# Mutating a nanobody against a Herpetosiphon helix-turn-helix protein

The target was an HTH cro/C1-type domain-containing protein from Herpetosiphon, or possibly one domain of it.

Target sequence: MSKRIFRNNLDEIMWRRKIQVTDLSKLTNISQSRISAIKNNPYINLTSDTIARFCEALGISLADFGDLVEIEENPESKIELAHLTAA

Starting nanobody: QVQLVESGGGLVQAGGSLRLSCAASGFTVGSANMWWYRQAPGKEREWVAAISSRRGTTWYADSVKGRFTISRDNAKNTVYLQMNSLKPEDTAVYYCNVFLSSGSLRGSDYWGQGTQVTVSA

This is the structural model for those sequences.
């Protein structure tokens, strides 16, 4: 049985648009350490406020910001997923 | 169709000024975040300045803050980059950019052809 989880595209967006962590921190008023955490863990839990700040500052839609991806659901995957989404 | 056309580049002495223009068509500049980038020879393209939709909040890279000013004129559908106190390090091709999601859920970047700025010592 599969389920879908959210995967953010922040790392790709920053790379494609040549925006550094320090720049994005200024644009969003989100700390550099939090931005680094989000870009390095695309499955990290995000608040609606954080998502809105990224989308507004970058001028992108929700669909640009991330995707629903399918995963295989089993006991090991559930444990791994919980660790990935914990923020 | 979306088009961005930069102009106003040229050769200028260090300490001089230039104003770049980015004429847009196919969308309204006030409805989108607008960006300036630059690319020096042998280097990767880098962000320079941005102006937000509606409110017109502005942001600058540290290397240009206090010297460059981004602005827009919605009536002319044009974005400007006023560059003062120019340094040889500002020598680059300058690009205007917009990201638009129009017509689909996923958007695309649109770039102008670029305008050359050369700052002599």
């Amino acid at each position: 049985m599969s389920k879908r989880i959210f995967r953010n595209n922040l790392d790709e967006i920053m790379w494609r648009r040549k925006i550094q962590v320090t720049d994005l921190s200024k644009l969003t008023n989100i700390s550099q350490s939090r931005i680094s955490a989000i870009k390095n863990n695309p499955y990290i839990n995000l608040t609606s406020d954080t998502i809105a700040r990224f989308c507004e500052a970058l001028g992108i839609s929700l669909a640009d910001f991330g995707d629903l991806v399918e995963i295989e659901e089993n006991p090991e995957s559930k444990i791994e997923l919980a660790h990935l989404t914990a923020a | 169709q979306v088009q961005l056309v930069e102009s106003g580049g040229g050769l200028v002495q260090a300490g001089g000024s230039l104003r770049l223009s980015c004429a847009a068509s196919g969308f309204t500049v006030g409805s989108a975040n607008m960006w300036w980038y630059r690319q020096a020879p042998g280097k990767e393209r880098e962000w320079v300045a941005a102006i937000s939709s509606r409110r017109g909040t502005t942001w600058y890279a540290d290397s240009v803050k206090g010297r460059f000013t981004i602005s827009r004129d919605n009536a002319k559908n044009t974005v400007y980059l006023q560059m003062n106190s120019l340094k040889p390090e500002d020598t680059a091709v300058y690009y205007c950019n917009v990201f638009l999601s129009s017509g689909s859920l996923r958007g695309s970047d649109y770039w102008g052809q670029g305008t050359q700025v050369t700052v002599s010592a």

The starting nanobody spanned two largely helical stretches of the target, Arg16 to Leu27 and Glu56 to Asp67, where charged side chains lay alongside the hydrophobic Ile19, Leu27, Leu58 and Ile60. All mutations were in the nanobody, and numbering runs sequentially along each chain rather than by an antibody scheme. Structures and effects on binding were computed, not measured, with each verdict resting on a model's assessment of the interface.

Each variant was built from and compared with the template, the best design so far.

## N97L, F99G and L105V

In CDR3, Asn97 hydrogen-bonded to target Arg17, Phe99 rested against target Ile60 and Asp64, and the Leu105 backbone bonded to target Ser61. Mutating them together decreased predicted affinity, and the variant could not be placed reliably. Losing a polar partner for Arg17 or the aromatic cover over Ile60 may have contributed.

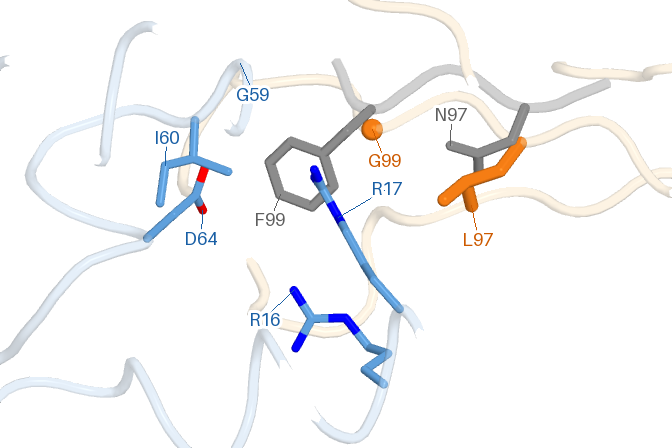
F99G and N97L near target Arg17, Ile60 and Asp64, with old side chains gray, new ones orange and target residues blue. Only one of the repeated predictions is pictured each time, with dashes for its possible hydrogen bonds; the discussion ignores those that don't recur across predictions.

## D109Y

Asp109 in CDR3 formed salt bridges with target Arg16 and Arg17. The predicted effect of tyrosine was strongly negative, leaving the binding mode uncertain. Adjacent arginines concentrate positive charge, which a neutral ring probably could not balance as the carboxylate had.

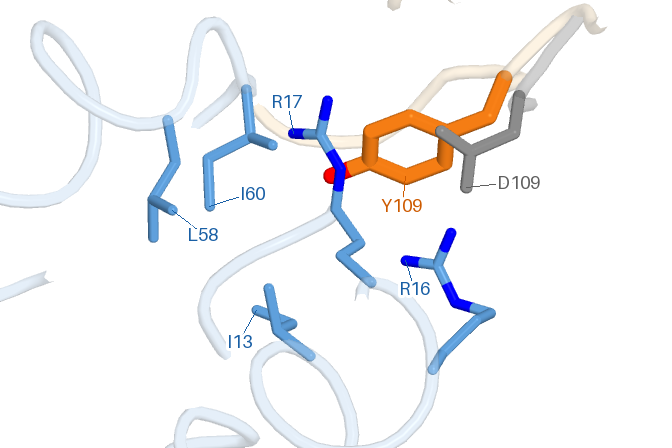
D109Y, overlaid on the template's pose, near target Arg16 and Arg17.

## N33H, F99N and S101Y

Asn33 in CDR1 hydrogen-bonded to the target backbone at Glu56 and Ala57 and touched Gly59. Phe99 lay against target Ile60 and Asp64, and Ser101 bonded to that aspartate. The combination was expected to reduce affinity greatly. No dependable complex emerged, perhaps because larger residues crowded positions 33 and 101 while position 99 lost hydrophobic surface.

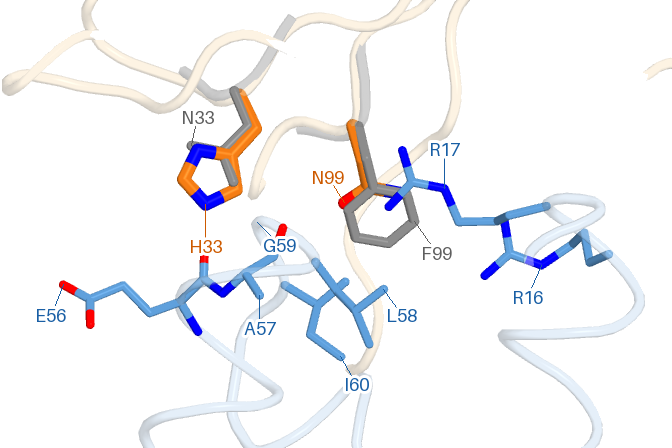
N33H and F99N, superimposed on the template's pose, near target Glu56, Ala57 and Ile60.

## L105G

Leu105 in CDR3 met target Ser61 through a backbone hydrogen bond. With glycine there, predicted affinity increased, and this variant became the template.

The bond persisted, so the contacts did not explain the gain. Glycine permits backbone angles that other residues disfavor, and it may have let the loop settle with less strain.

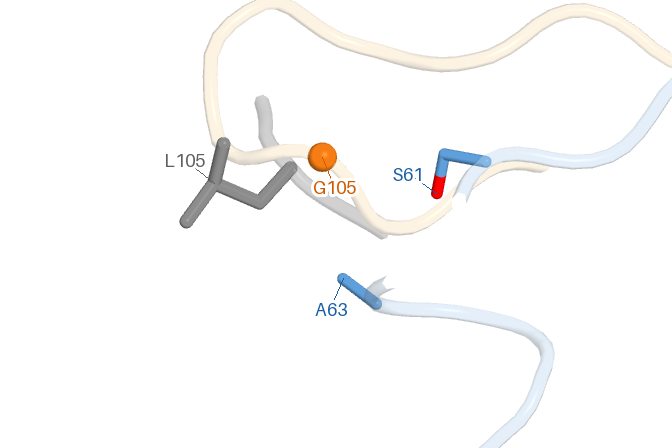
L105G beside target Ser61 and Ala63.

## W35D, W59Q and G105S

Trp35 in CDR1 lay against target Arg17, Ile19, Leu27 and Leu58. Trp59 in CDR2 touched target Leu27, and the Gly105 backbone bonded to target Ser61. Predicted affinity decreased sharply, and the nanobody's placement became unclear. Putting a charged aspartate against a largely hydrophobic patch was a plausible cause, although W35D was never tested alone.

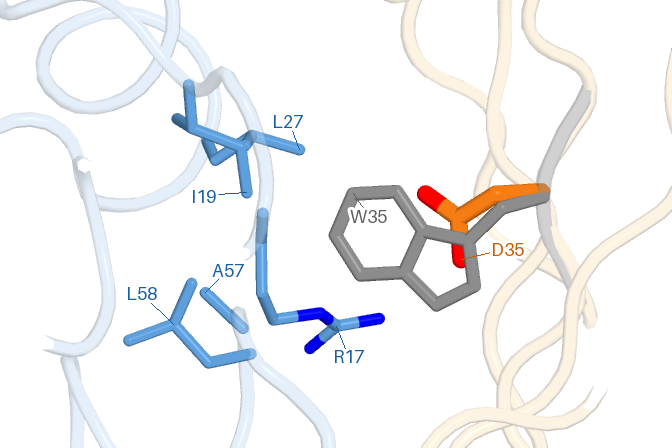
W35D, overlaid on the template's pose, near target Arg17, Ile19, Leu27 and Leu58.

## N33V, S53Y and W59V

Asn33 bonded to the target backbone at Glu56 and Ala57, Ser53 in CDR2 had no consistent partner, and Trp59 touched target Leu27. The predicted effect was positive, and all three mutations entered the template.

Val33 now nestled against target Leu58 and Gly59, Tyr53 grazed target Glu56, and Val59 met target Asp23, Lys26 and Leu27. In the framework, Tyr37 gained a hydrogen bond to target Arg17, and Trp47 reached target Lys18 and Ile19. However, Trp35 lost target Leu27, and Asp62 lost its salt bridge to target Lys26. Better nonpolar fit may have outweighed these losses, but no single mutation could be credited.

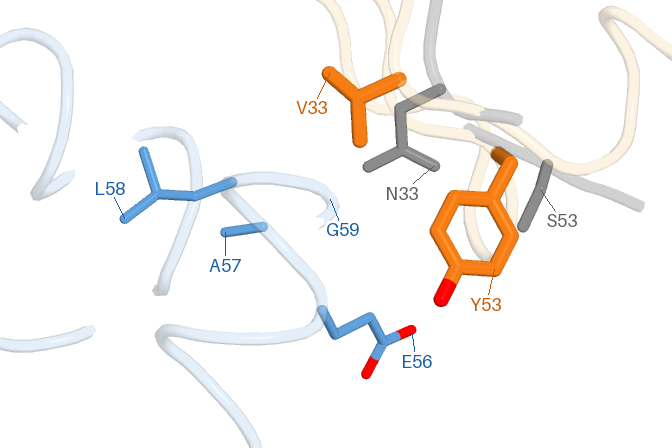
N33V and S53Y near target Glu56, Leu58 and Gly59.

## F99Y

The ring of Phe99 sat against target Ile60 and Asp64. Adding a hydroxyl was expected to enhance affinity, and F99Y was carried forward.

Tyr99 kept that packing and hydrogen-bonded to Asp64, probably suiting a spot where a hydrophobic residue adjoined an acidic one. In CDR2, Thr57 gained contact with target Lys26 and Leu27, and the Thr58 backbone bonded to Lys26. Nanobody Lys65 no longer lay near that like-charged lysine, while Tyr37 lost its recently gained bond to target Arg17.

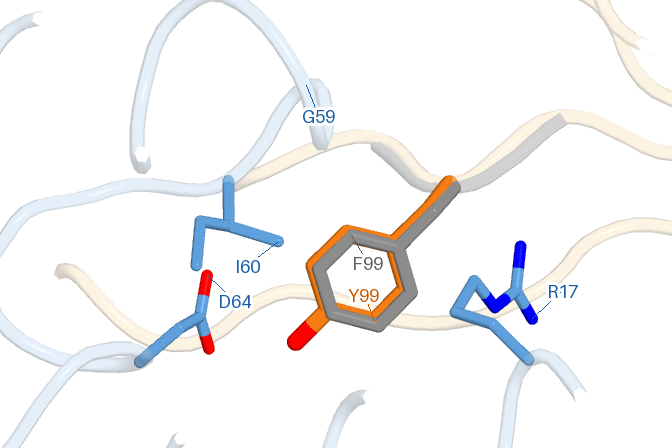
F99Y beside target Ile60 and Asp64.

## T57K

Thr57 leaned on target Lys26 and Leu27. Lysine brought a large decrease in predicted affinity.

Lys57 still touched Leu27 and formed hydrogen bonds to target Asn29 and the Lys26 backbone, but nanobody Thr58 lost its backbone bond to Lys26. The new bonds may not have repaid the cost of holding a flexible, positive side chain near another lysine.

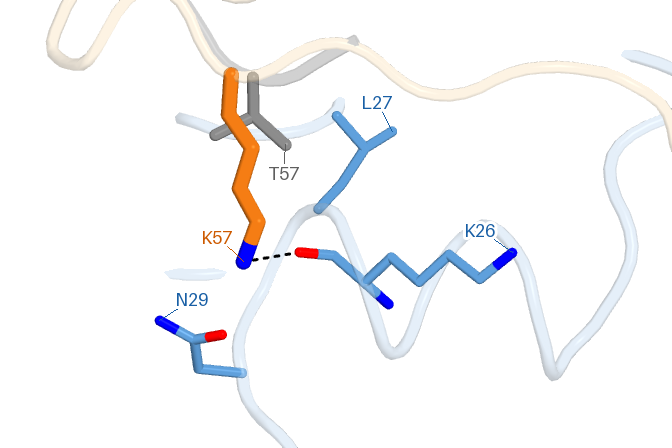
T57K near target Lys26, Leu27 and Asn29.

## Y53F, Y99L and S101G

Tyr53 touched target Glu56, Tyr99 covered target Ile60, and both Tyr99 and Ser101 hydrogen-bonded to target Asp64. These mutations were expected to reduce affinity substantially.

Phe53 retained Glu56 and Leu99 retained Ile60, but neither Leu99 nor Gly101 engaged Asp64. Target Lys26 also lost nanobody Thr57 and Thr58 and again lay near nanobody Lys65. Hydrophobic contact alone was apparently a poor substitute for hydroxyls around Asp64, though the mutations were not separated.

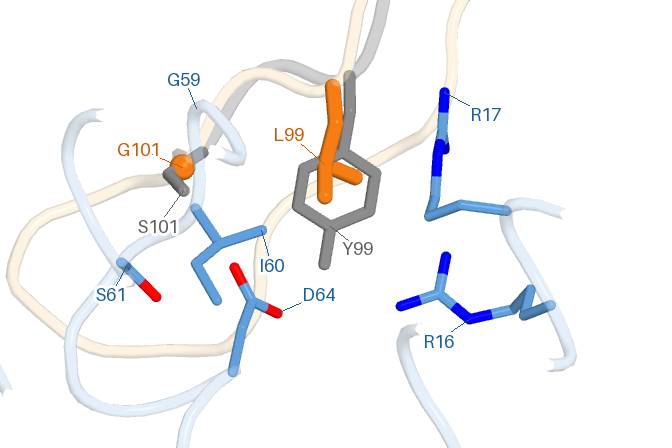
Y99L and S101G near target Ile60, Ser61 and Asp64.

## G107L

Gly107 in CDR3 hydrogen-bonded through its backbone to target Asp64. Leucine had a strongly negative predicted effect and yielded no trustworthy arrangement of the complex. Such a close backbone approach may have left no room for a side chain, or required a conformation favored by glycine.

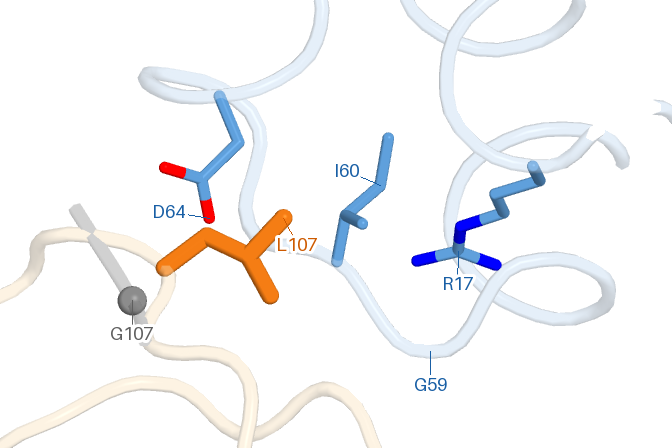
G107L near target Arg17, Ile60 and Asp64.

## G105L

Gly105, whose backbone bonded to target Ser61, was returned to the original leucine. Predicted affinity decreased, so the template kept glycine.

The Ser61 bond survived, but Ser101 lost its bond to target Asp64 and Thr57 lost contact with target Lys26. Glycine had now been favored in two backgrounds, possibly through an influence on loop shape.

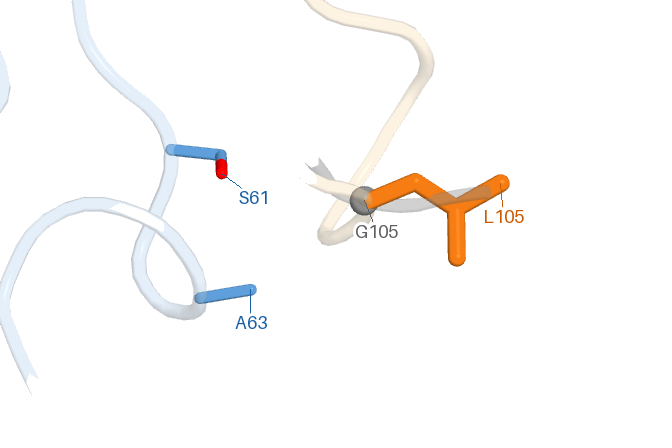
G105L beside target Ser61 and Ala63.

## R54S, Y99R and G107I

Arg54 in CDR2 formed a salt bridge with target Glu56, Tyr99 engaged target Ile60 and Asp64, and the Gly107 backbone bonded to Asp64. Predicted affinity fell steeply, with no well-defined binding mode. Possible causes included removing the salt bridge, adding positive charge near target Arg17 and crowding position 107.

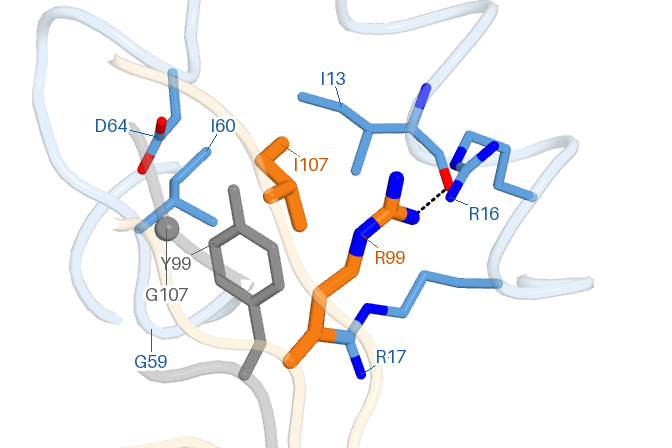
Y99R and G107I near target Arg16, Arg17, Ile60 and Asp64.

## Y53S, R106S and G107A

Tyr53 touched target Glu56, and Gly107 bonded to target Asp64. Arg106 lay along target Ala63 and Asp64, bonded to the Ala63 backbone and formed a salt bridge with target Asp67. The predicted effect was strongly negative, and the model could not settle on a complex. Serine lacks arginine's reach and charge, so the result could not be pinned on alanine at 107.

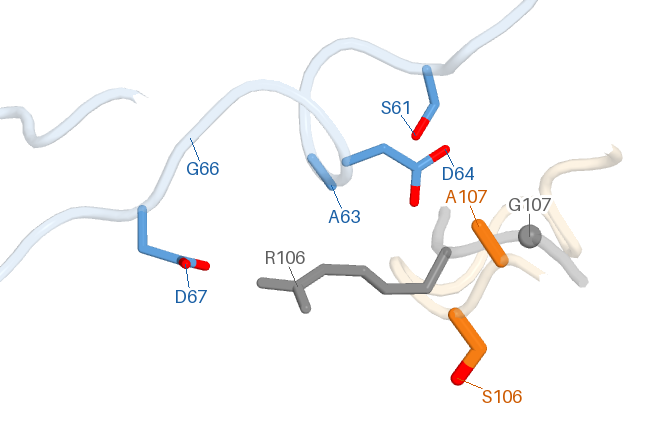
R106S and G107A near target Ala63, Asp64 and Asp67.

## R55L, T57R and Y99S

Arg55 in CDR2 hydrogen-bonded to the backbone of target Leu27, Thr57 touched target Lys26 and Leu27, and Tyr99 engaged target Ile60 and Asp64. This variant was expected to reduce affinity markedly, and its contacts were too uncertain to read. It echoed earlier unfavorable variants that put positive charge at 57 or removed the ring at 99, and either change may have mattered.

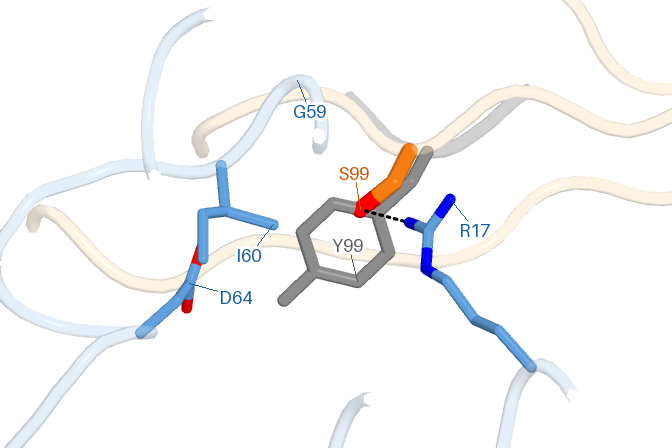
Y99S near target Ile60 and Asp64.

## V33I

Val33 fitted against target Leu58 and Gly59, and isoleucine enlarged it by one methylene group. Predicted affinity decreased greatly.

Ile33 kept Gly59 but lost Leu58, while nanobody Thr57 and Thr58 lost their hold on target Lys26. Extra bulk in a tight space may have shifted the nanobody enough to disturb CDR2.

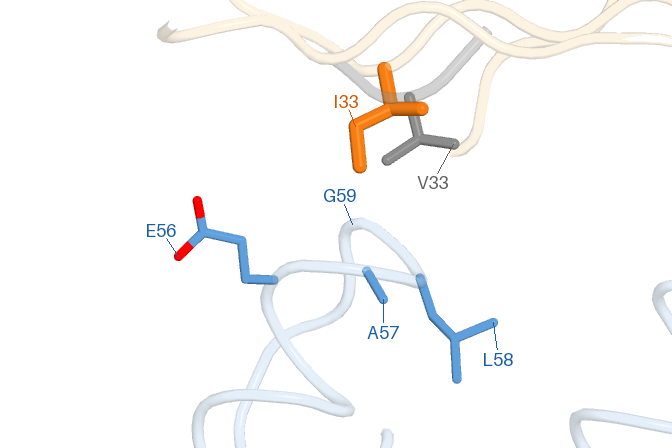
V33I beside target Leu58 and Gly59.

## T57S, N97H and Y99N

Thr57 rested on target Lys26 and Leu27, Asn97 bonded to target Arg17, and Tyr99 met target Ile60 and Asp64. A large negative effect was predicted, with no reliable geometry to inspect. Asparagine at 99 probably could not match tyrosine's reach or surface, though the other mutations may have contributed.

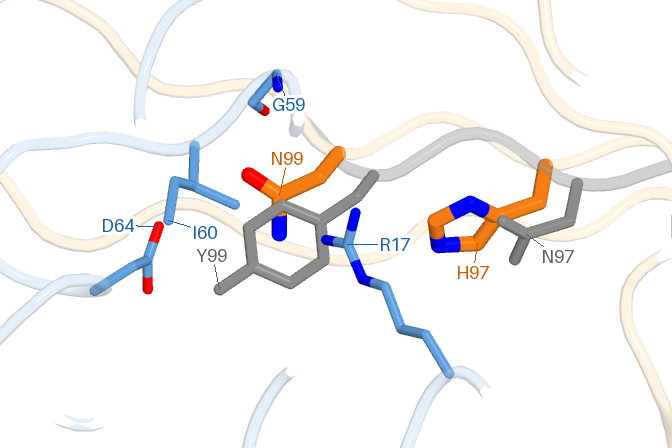
Y99N and N97H near target Arg17, Ile60 and Asp64.

## G107W

Tryptophan replaced Gly107, whose backbone bonded to target Asp64. The mutation was expected to reduce affinity severely, and the nanobody's position was left in doubt. As with leucine, a side chain here probably obstructed the loop's approach or changed its shape.

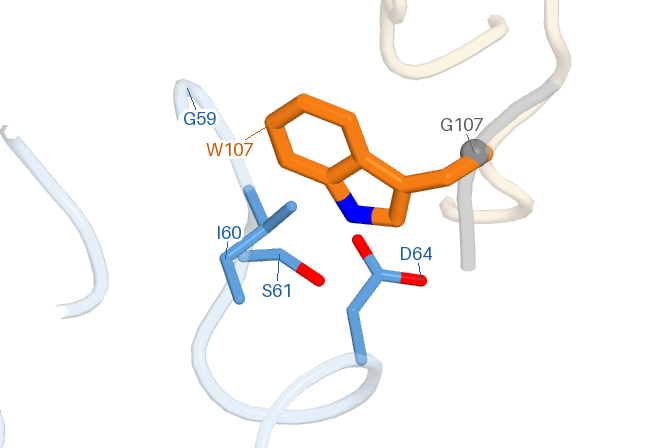
G107W, overlaid on the template's pose, near target Ile60, Ser61 and Asp64.

## The final design: N33V, S53Y, W59V, F99Y and L105G

The best design was the template established by F99Y, with a confidently modelled interface and a large increase in predicted affinity over the start.

Final nanobody: QVQLVESGGGLVQAGGSLRLSCAASGFTVGSAVMWWYRQAPGKEREWVAAISYRRGTTVYADSVKGRFTISRDNAKNTVYLQMNSLKPEDTAVYYCNVYLSSGSGRGSDYWGQGTQVTVSA

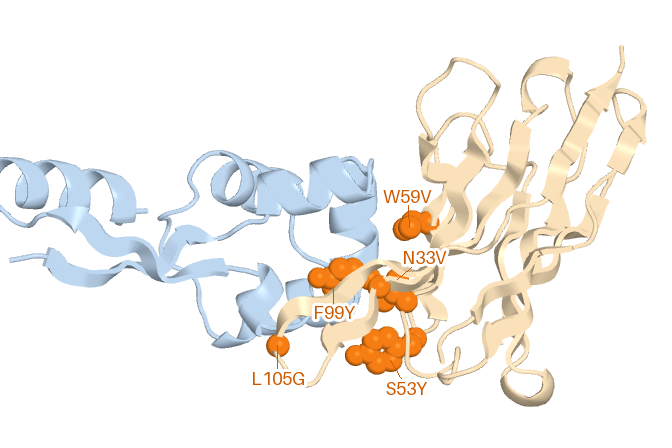
The whole final complex, with the target pale blue, the nanobody pale orange and side chains that differ from the start as orange spheres.

## What the predictions favored

Around target Ile60 and Asp64, the predictions favored a ring combined with hydrogen-bond donors, supplied by nanobody Tyr99, Ser101 and the Gly107 backbone. Glycine was also preferred to leucine at 105, beside target Ser61. Complementary charges flanked this region: nanobody Asp109, supported by Asn97, faced target Arg17, while Arg54 and Arg106 paired with target Glu56 and Asp67. Of these charges, only Asp109 was tested alone.

The target's hydrophobic surface at Ile19, Leu27 and Leu58 was best matched by aromatic Trp35 and Trp47 together with compact Val33, Thr57 and Val59. Nanobody Tyr53 added packing on target Glu56, although the evidence for it and Val59 came from combined mutations.

The predictions argued against bulky side chains at 107, enlarging Val33, placing positive charge at 57 or trading Asp109 for a neutral ring. Combinations that removed the aromatic residue at 35 or 99 also fared poorly. On this target, a close fit that preserved backbone hydrogen bonds appeared to matter more than extra contacts from longer side chains.